Substitutions in a minibinder designed against HicA

A loop glutamate, projecting its negative charge toward the binder, was the most distinctive residue of the modelled site on the bacterial protein HicA. The site also included a glycine–tyrosine loop and a C-terminal helix that mixed hydrophobic and charged side chains.

Target sequence: MSSAPEPVSLNNHHRDTLVKIFQHPTSHNIEWNDVVSLLTVTGSIDEHRDGKFEVHLETEVRYLDRPKHKDIDVQMVVDLRHMLTDAGYGPEVDRLIDKGAED

Starting minibinder, 91 residues: SMLNRMREEFYEFMEEMIEEYKAGPFGPELLKALRLSLNRAKSPELIVEVFERFSRMLILKLVENNGMSKKEAKKLKKKLDDKVEEVMAAQ

In the starting model, that glutamate, target Glu58, met Ser37 from binder helix 2 and Arg53, Phe54 and Met57 from binder helix 3. Binder helix 4 lay against the target's C-terminal helix. All structures were computed, as was every verdict on whether binding rose, fell or held steady; nothing was measured. Each mutant was built from, and compared with, the best design up to that point, called the working design.

(1) Ala33Asp, in binder helix 2, was predicted to destabilize the complex and was dropped. The alanine had only grazed target Glu58 and Thr59, whereas the aspartate placed a negative charge near Glu58. Repulsion between the carboxylates probably outweighed the contacts gained elsewhere with target Val93 and Ile97.

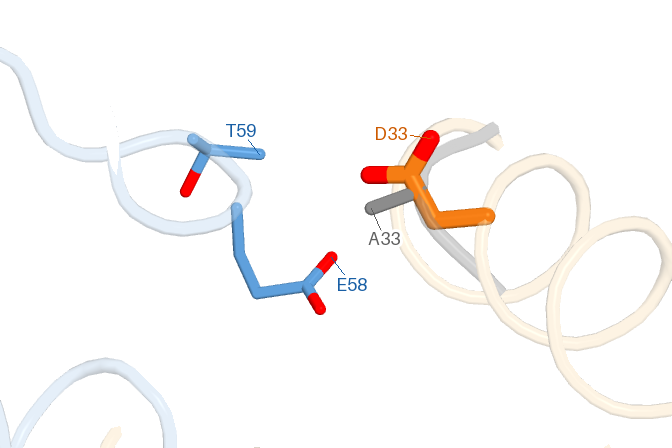
Ala33Asp near target Glu58 and Thr59, with the old side chain in gray, the new one in orange and target residues in blue. Here and below, any dashes link polar atoms that lie close in one sampled model; the description keeps to bonds found in a majority of the models.

(2) With Leu30Ile, also in helix 2, the modelled interface deteriorated sharply, and the leucine was retained. It had made only marginal contact with target Thr59, yet the mutant could not be placed reliably on the target. The contacts did not explain so large an effect, although a β-branched side chain may have disturbed the binder's own helical packing.

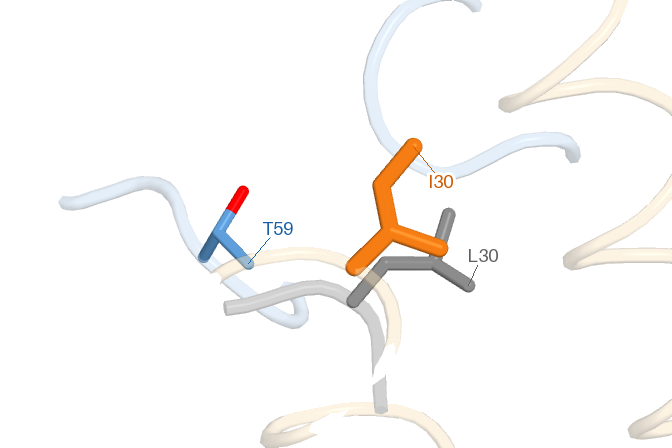
Leu30Ile beside target Thr59.

(3) Met57Leu, in helix 3, was predicted to destabilize the complex severely and was discarded. The methionine had rested against target Glu58 and Ala87; with leucine, no dependable binding arrangement emerged. Since both residues are hydrophobic, shape was the likelier cause: a flexible, unbranched chain may fit where a shorter, forked one cannot.

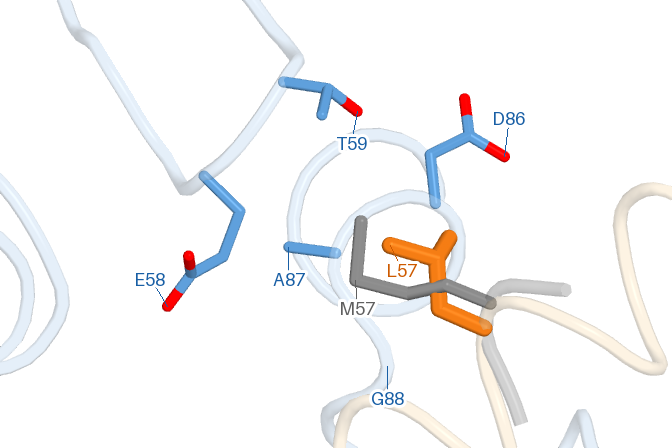
Met57Leu with target Glu58, Thr59 and Asp86 to Gly88.

(4) The modelled interface deteriorated greatly with Arg56Val, in helix 3, which was not kept. The arginine had donated a hydrogen bond to the backbone of target Gly88 and lain against Gly88 and Val93. The mutant's position on the target was uncertain, plausibly because valine has neither the reach nor the donor groups for that bond.

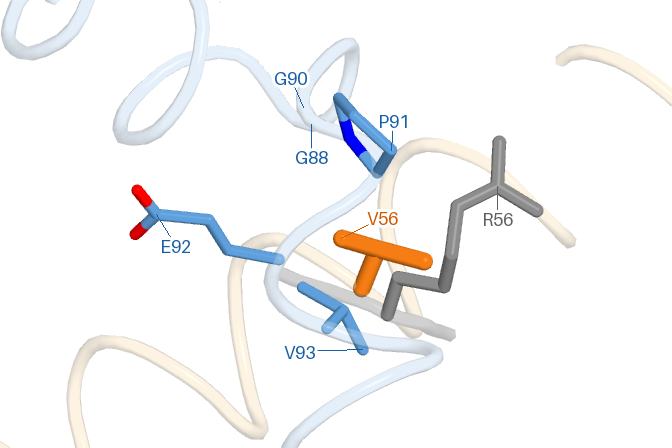
Arg56Val with target Gly88 and Gly90 to Val93.

(5) Lys77Glu, in helix 4, was predicted to destabilize the complex and was set aside. The lysine had sat at the edge of contact with target Val93 and Asp94. Glutamate brought a like charge close to Asp94, suggesting that even a peripheral position could be sensitive to the target's acidic surface.

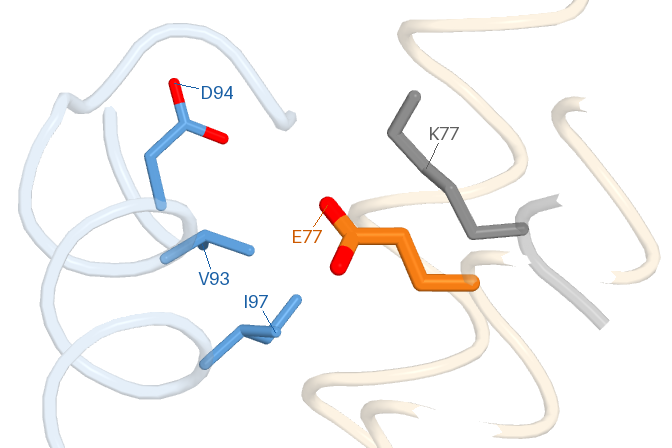
Lys77Glu facing target Val93, Asp94 and Ile97.

(6) Lys70Asp, in helix 4, made the modelled interface deteriorate and was not adopted. The lysine had lain across target Ile97 and Ala101, while the aspartate merely brushed target Lys99. Binder Ile59 and Ala73 also lost their respective contacts with target Val93 and Ile97, although other contacts appeared. The short carboxylate was presumably a poor replacement for lysine's long aliphatic stem on a hydrophobic surface.

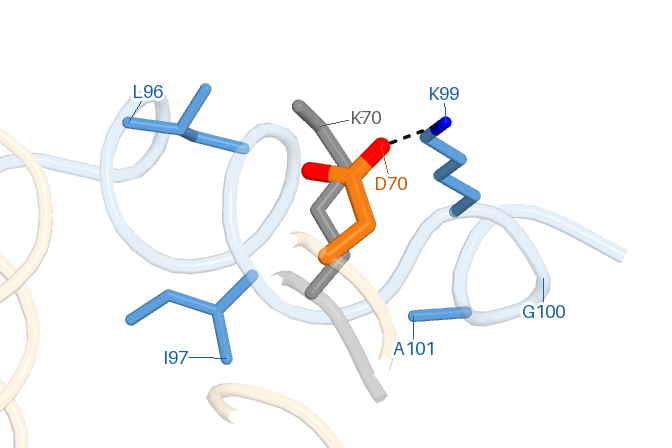
Lys70Asp with target Leu96, Ile97 and Lys99 to Ala101.

(7) Arg53Met, in helix 3, was predicted to destabilize the complex greatly and was rejected. The arginine had formed a salt bridge with target Glu58, hydrogen-bonded to the target's Ala87 backbone and to Tyr89, and nestled against the stretch from Ala87 to Tyr89. No reliable complex was obtained with methionine, which suggested that a long side chain was insufficient without the charge and hydrogen-bond donors.

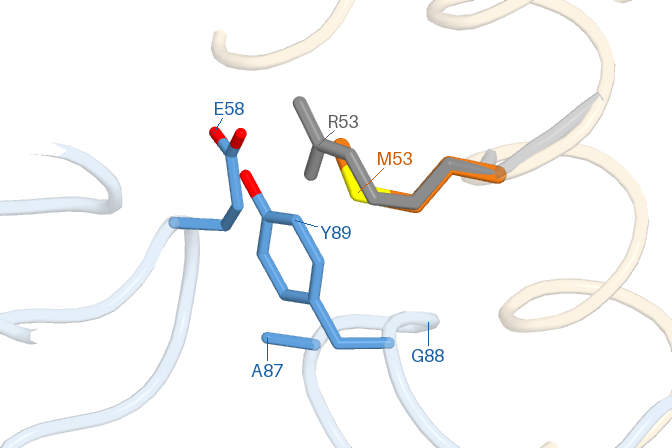
Arg53Met superimposed on the working design's pose, with target Glu58 and Ala87 to Tyr89.

(8) Lys77Tyr, in helix 4, left the modelled interface about as good as before, so the lysine stayed. In place of glancing contacts with target Val93 and Asp94, the tyrosine leaned on target Ile97 and Lys99 and hydrogen-bonded to the latter. Further contacts formed elsewhere, but binder Lys70 and Ala73 parted from target Ile97. The gains and losses apparently cancelled.

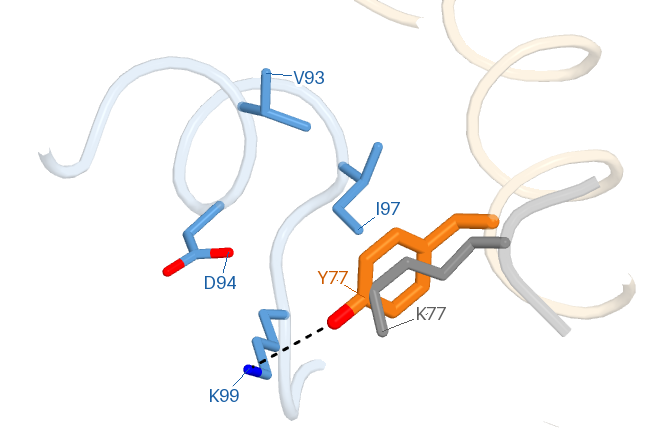
Lys77Tyr among target Val93, Asp94, Ile97 and Lys99.

(9) With Arg56Asp, in helix 3, the modelled interface deteriorated severely, and the arginine was retained. The mutant had no well-defined placement on the target. An aspartate side chain cannot donate arginine's hydrogen bond to the target Gly88 backbone and offers little surface to target Val93; its charge may also have been unwelcome at this acidic site.

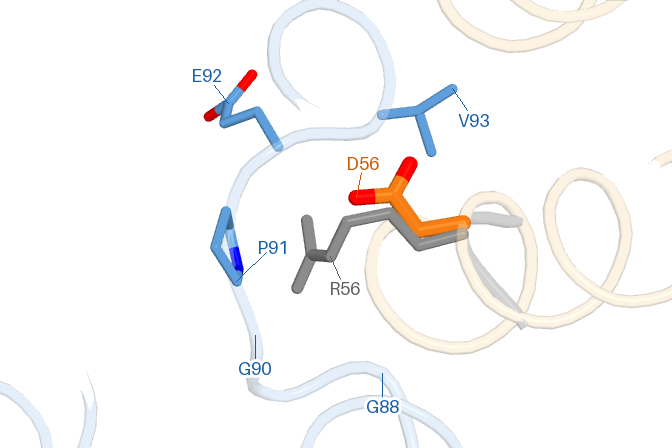
Arg56Asp overlaid on the working design's pose, near target Gly88 and Gly90 to Val93.

(10) Arg53Asn, in helix 3, was predicted to destabilize the complex strongly and was dropped. No trustworthy bound arrangement was found. Asparagine can form hydrogen bonds, but it is neutral and was probably too short to link target Glu58 with Ala87 and Tyr89 as the arginine had.

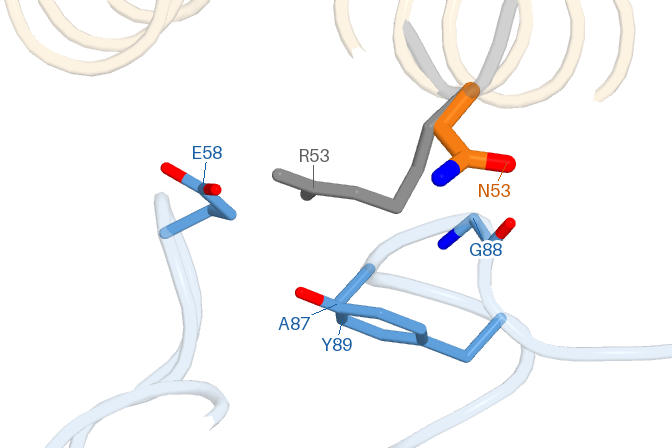
Arg53Asn placed on the working design's pose, with target Glu58 and Ala87 to Tyr89.

(11) Ile59Tyr, in helix 3, caused a large deterioration of the modelled interface and was discarded. The isoleucine had made hydrophobic contact with target Val93, whereas the mutant could not be positioned with confidence. The bulky ring and its polar hydroxyl may not have fitted against the target's C-terminal helix.

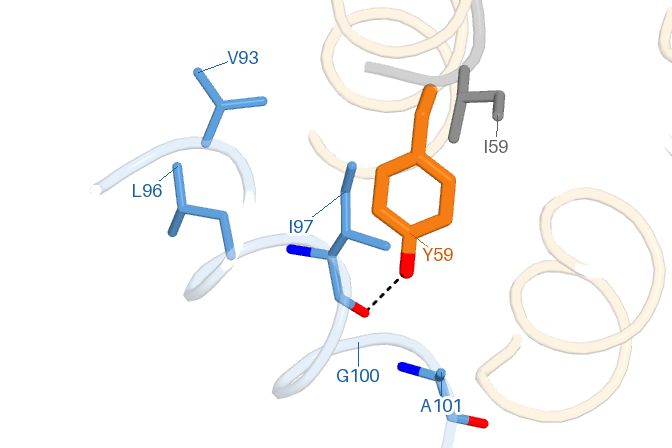
Ile59Tyr with target Val93, Leu96, Ile97, Gly100 and Ala101.

(12) With Glu9Lys, in helix 1, the modelled interface improved, and this mutant became the working design. Neither side chain made a persistent contact with the target, so the contacts offered no explanation. A more positive binder might have suited the acidic target at long range, or the substitution might have acted within the binder's own fold.

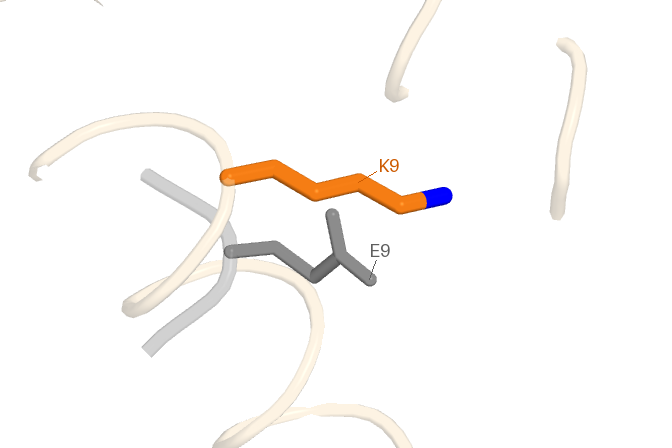
Glu9Lys, with no target residue near enough to be drawn.

(13) Met57Leu, now made in helix 3 of the design carrying Lys9, was again predicted to destabilize the complex severely and was not kept. As before, exchanging the methionine that met target Glu58 and Ala87 left the binding geometry unresolved. The apparent need for its shape thus held in both backgrounds.

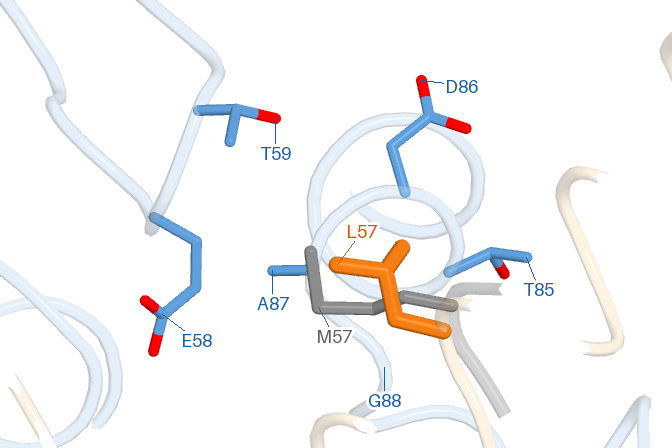
Met57Leu with target Glu58, Thr59 and Thr85 to Gly88.

(14) Lys74Val, in helix 4, was predicted to stabilize the complex greatly and was carried forward. In the working design the lysine had contacted target Ile97, without the salt bridge to target Asp98 seen at the start. Valine kept the Ile97 contact and added target Gly100 and Ala101, while binder Lys71 reached target Asp103. A compact, uncharged side chain probably let helix 4 settle against these small residues at the end of the target helix.

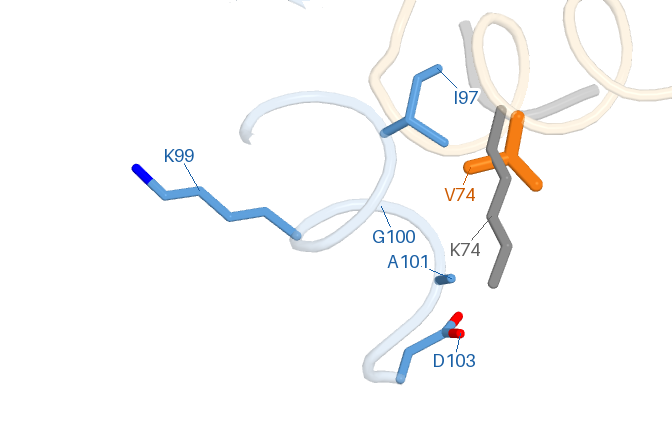
Lys74Val with target Ile97, Lys99, Gly100, Ala101 and Asp103.

(15) Glu64Arg, in helix 3, improved the modelled interface and joined the working design. The glutamate had been close to the like charge of target Asp86, and the arginine formed a salt bridge with that residue. Turning repulsion into attraction was the simplest explanation. Binder Lys61 also gained a salt bridge with target Glu60, and binder Glu29 came against target Thr59.

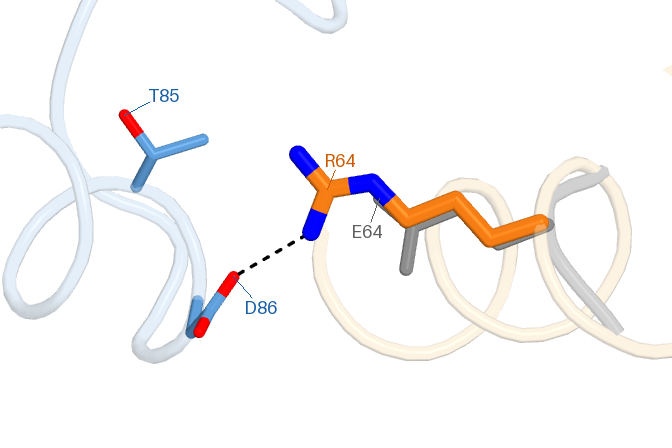
Glu64Arg beside target Thr85 and Asp86.

(16) Val74Lys, which restored the original residue in helix 4, was predicted to destabilize the complex, so the valine remained. The lysine still reached target Ile97 and Ala101 but not Gly100, which binder Lys70 contacted instead, and binder Val63 lost touch with target Leu96. The reversal supported a preference for a compact hydrophobic residue here, although its effect was smaller than the earlier gain.

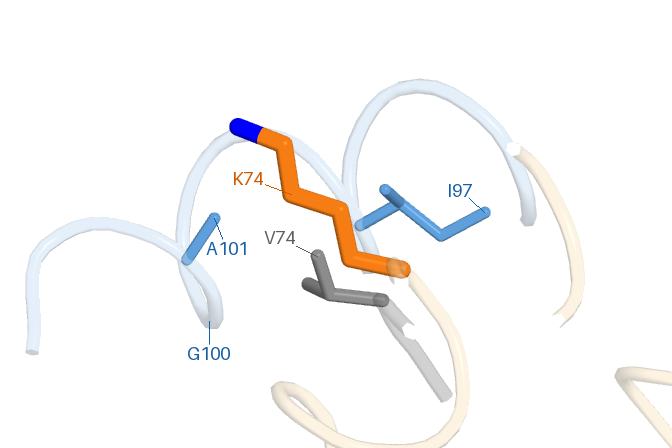
Val74Lys against target Ile97, Gly100 and Ala101.

(17) The modelled interface deteriorated sharply with Arg56Gln, in helix 3, which was rejected. Glutamine preserved the contact with target Val93 but not the hydrogen bond to the target Gly88 backbone. Binder Leu60 and Val74 also lost target Val93 and Ala101, respectively. Together with the valine and aspartate mutants, this suggested that arginine's long reach to the backbone was what mattered.

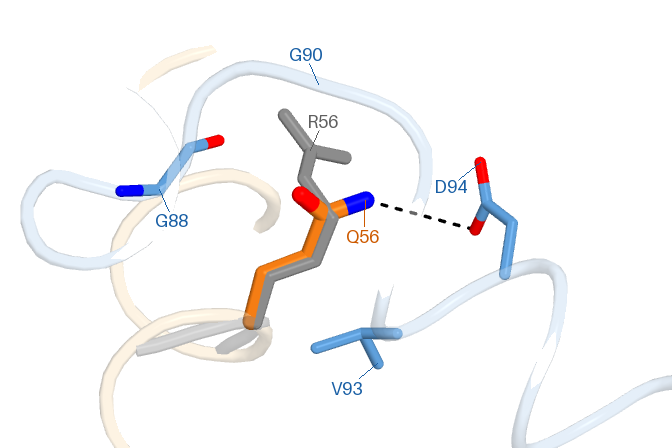
Arg56Gln with target Gly88, Gly90, Val93 and Asp94.

(18) Glu29Arg, in helix 2, left the predicted stability of the complex essentially unchanged and was not adopted. The arginine maintained glutamate's contact with target Thr59 and added a hydrogen bond to its backbone, and binder Phe26 and Met57 also met that threonine. These gains may have been offset by loss of the salt bridge from binder Lys61 to target Glu60 and of the contact between binder Val63 and target Leu96.

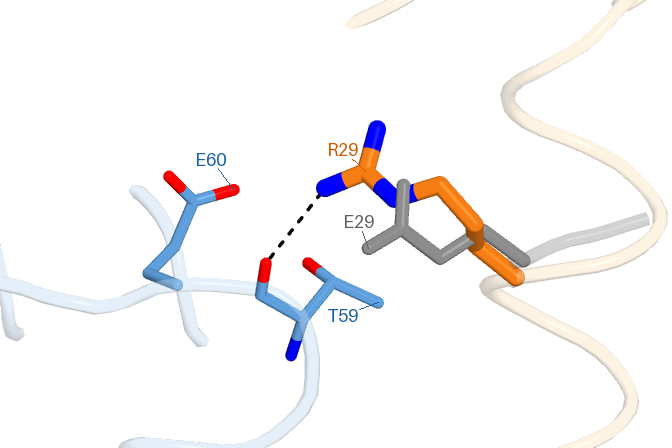
Glu29Arg next to target Thr59 and Glu60.

(19) Arg53Thr, in helix 3, was predicted to destabilize the complex severely and was discarded. The mutant yielded no credible bound position. Like methionine and asparagine, threonine lacks the guanidinium group that had engaged target Glu58, Ala87 and Tyr89, and the substitutions accumulated elsewhere apparently could not compensate.

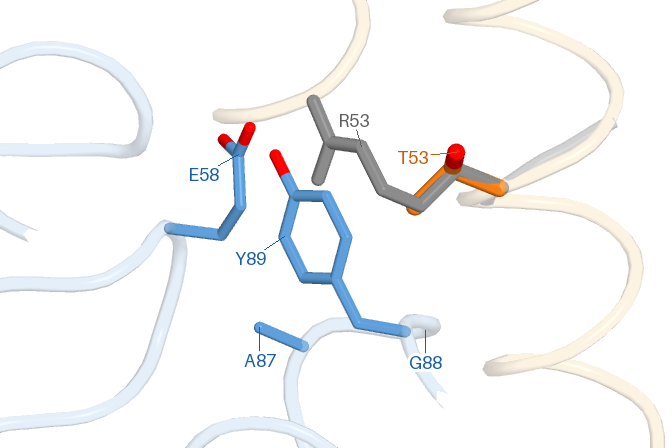
Arg53Thr superimposed on the working design's pose, with target Glu58 and Ala87 to Tyr89.

The best design overall carried Glu9Lys/Glu64Arg/Lys74Val. Its interface was modelled with confidence and was greatly improved over that of the starting design.

Final sequence: SMLNRMREKFYEFMEEMIEEYKAGPFGPELLKALRLSLNRAKSPELIVEVFERFSRMLILKLVRNNGMSKKEAVKLKKKLDDKVEEVMAAQ

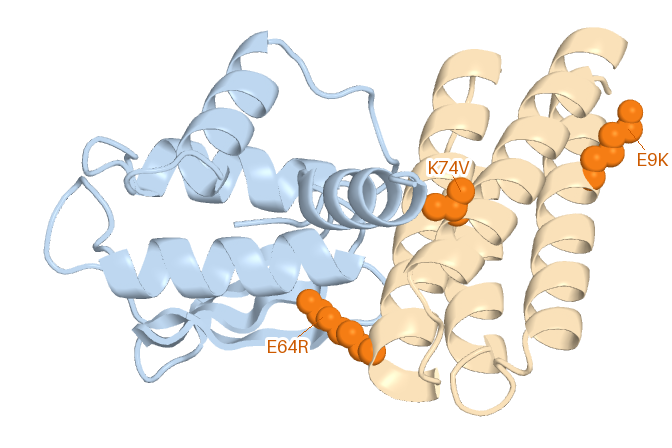
The final complex, with the target in pale blue, the binder in pale orange and the side chains from Glu9Lys/Glu64Arg/Lys74Val as orange spheres.

The predictions favored a binder anchored through helix 3. Its Arg53 paired with target Glu58 and hydrogen-bonded to target Ala87 and Tyr89, its Arg56 reached the target Gly88 backbone, and its flexible Met57 fitted against target Glu58 and Ala87. None of these tolerated the replacements tried. Toward the target's C-terminal helix, the models preferred aliphatic side chains of modest size: isoleucine over tyrosine at binder position 59, against target Val93, and valine over lysine at binder position 74, against target Ile97, Gly100 and Ala101. Positive charge was favored at binder position 64, opposite target Asp86, and for less clear reasons at binder position 9.

The predictions disfavored acidic side chains at binder positions 33, 64 and 77, each close to a target carboxylate, and at position 70, where a long side chain lay on hydrophobic surface. Seemingly conservative exchanges were also costly at binder Leu30 and Met57. Extra hydrogen bonds from binder positions 29 and 77 came with losses elsewhere and no predicted benefit, so the models favored preserving the central arginines and methionine while relieving charge repulsion and refining the hydrophobic fit around them.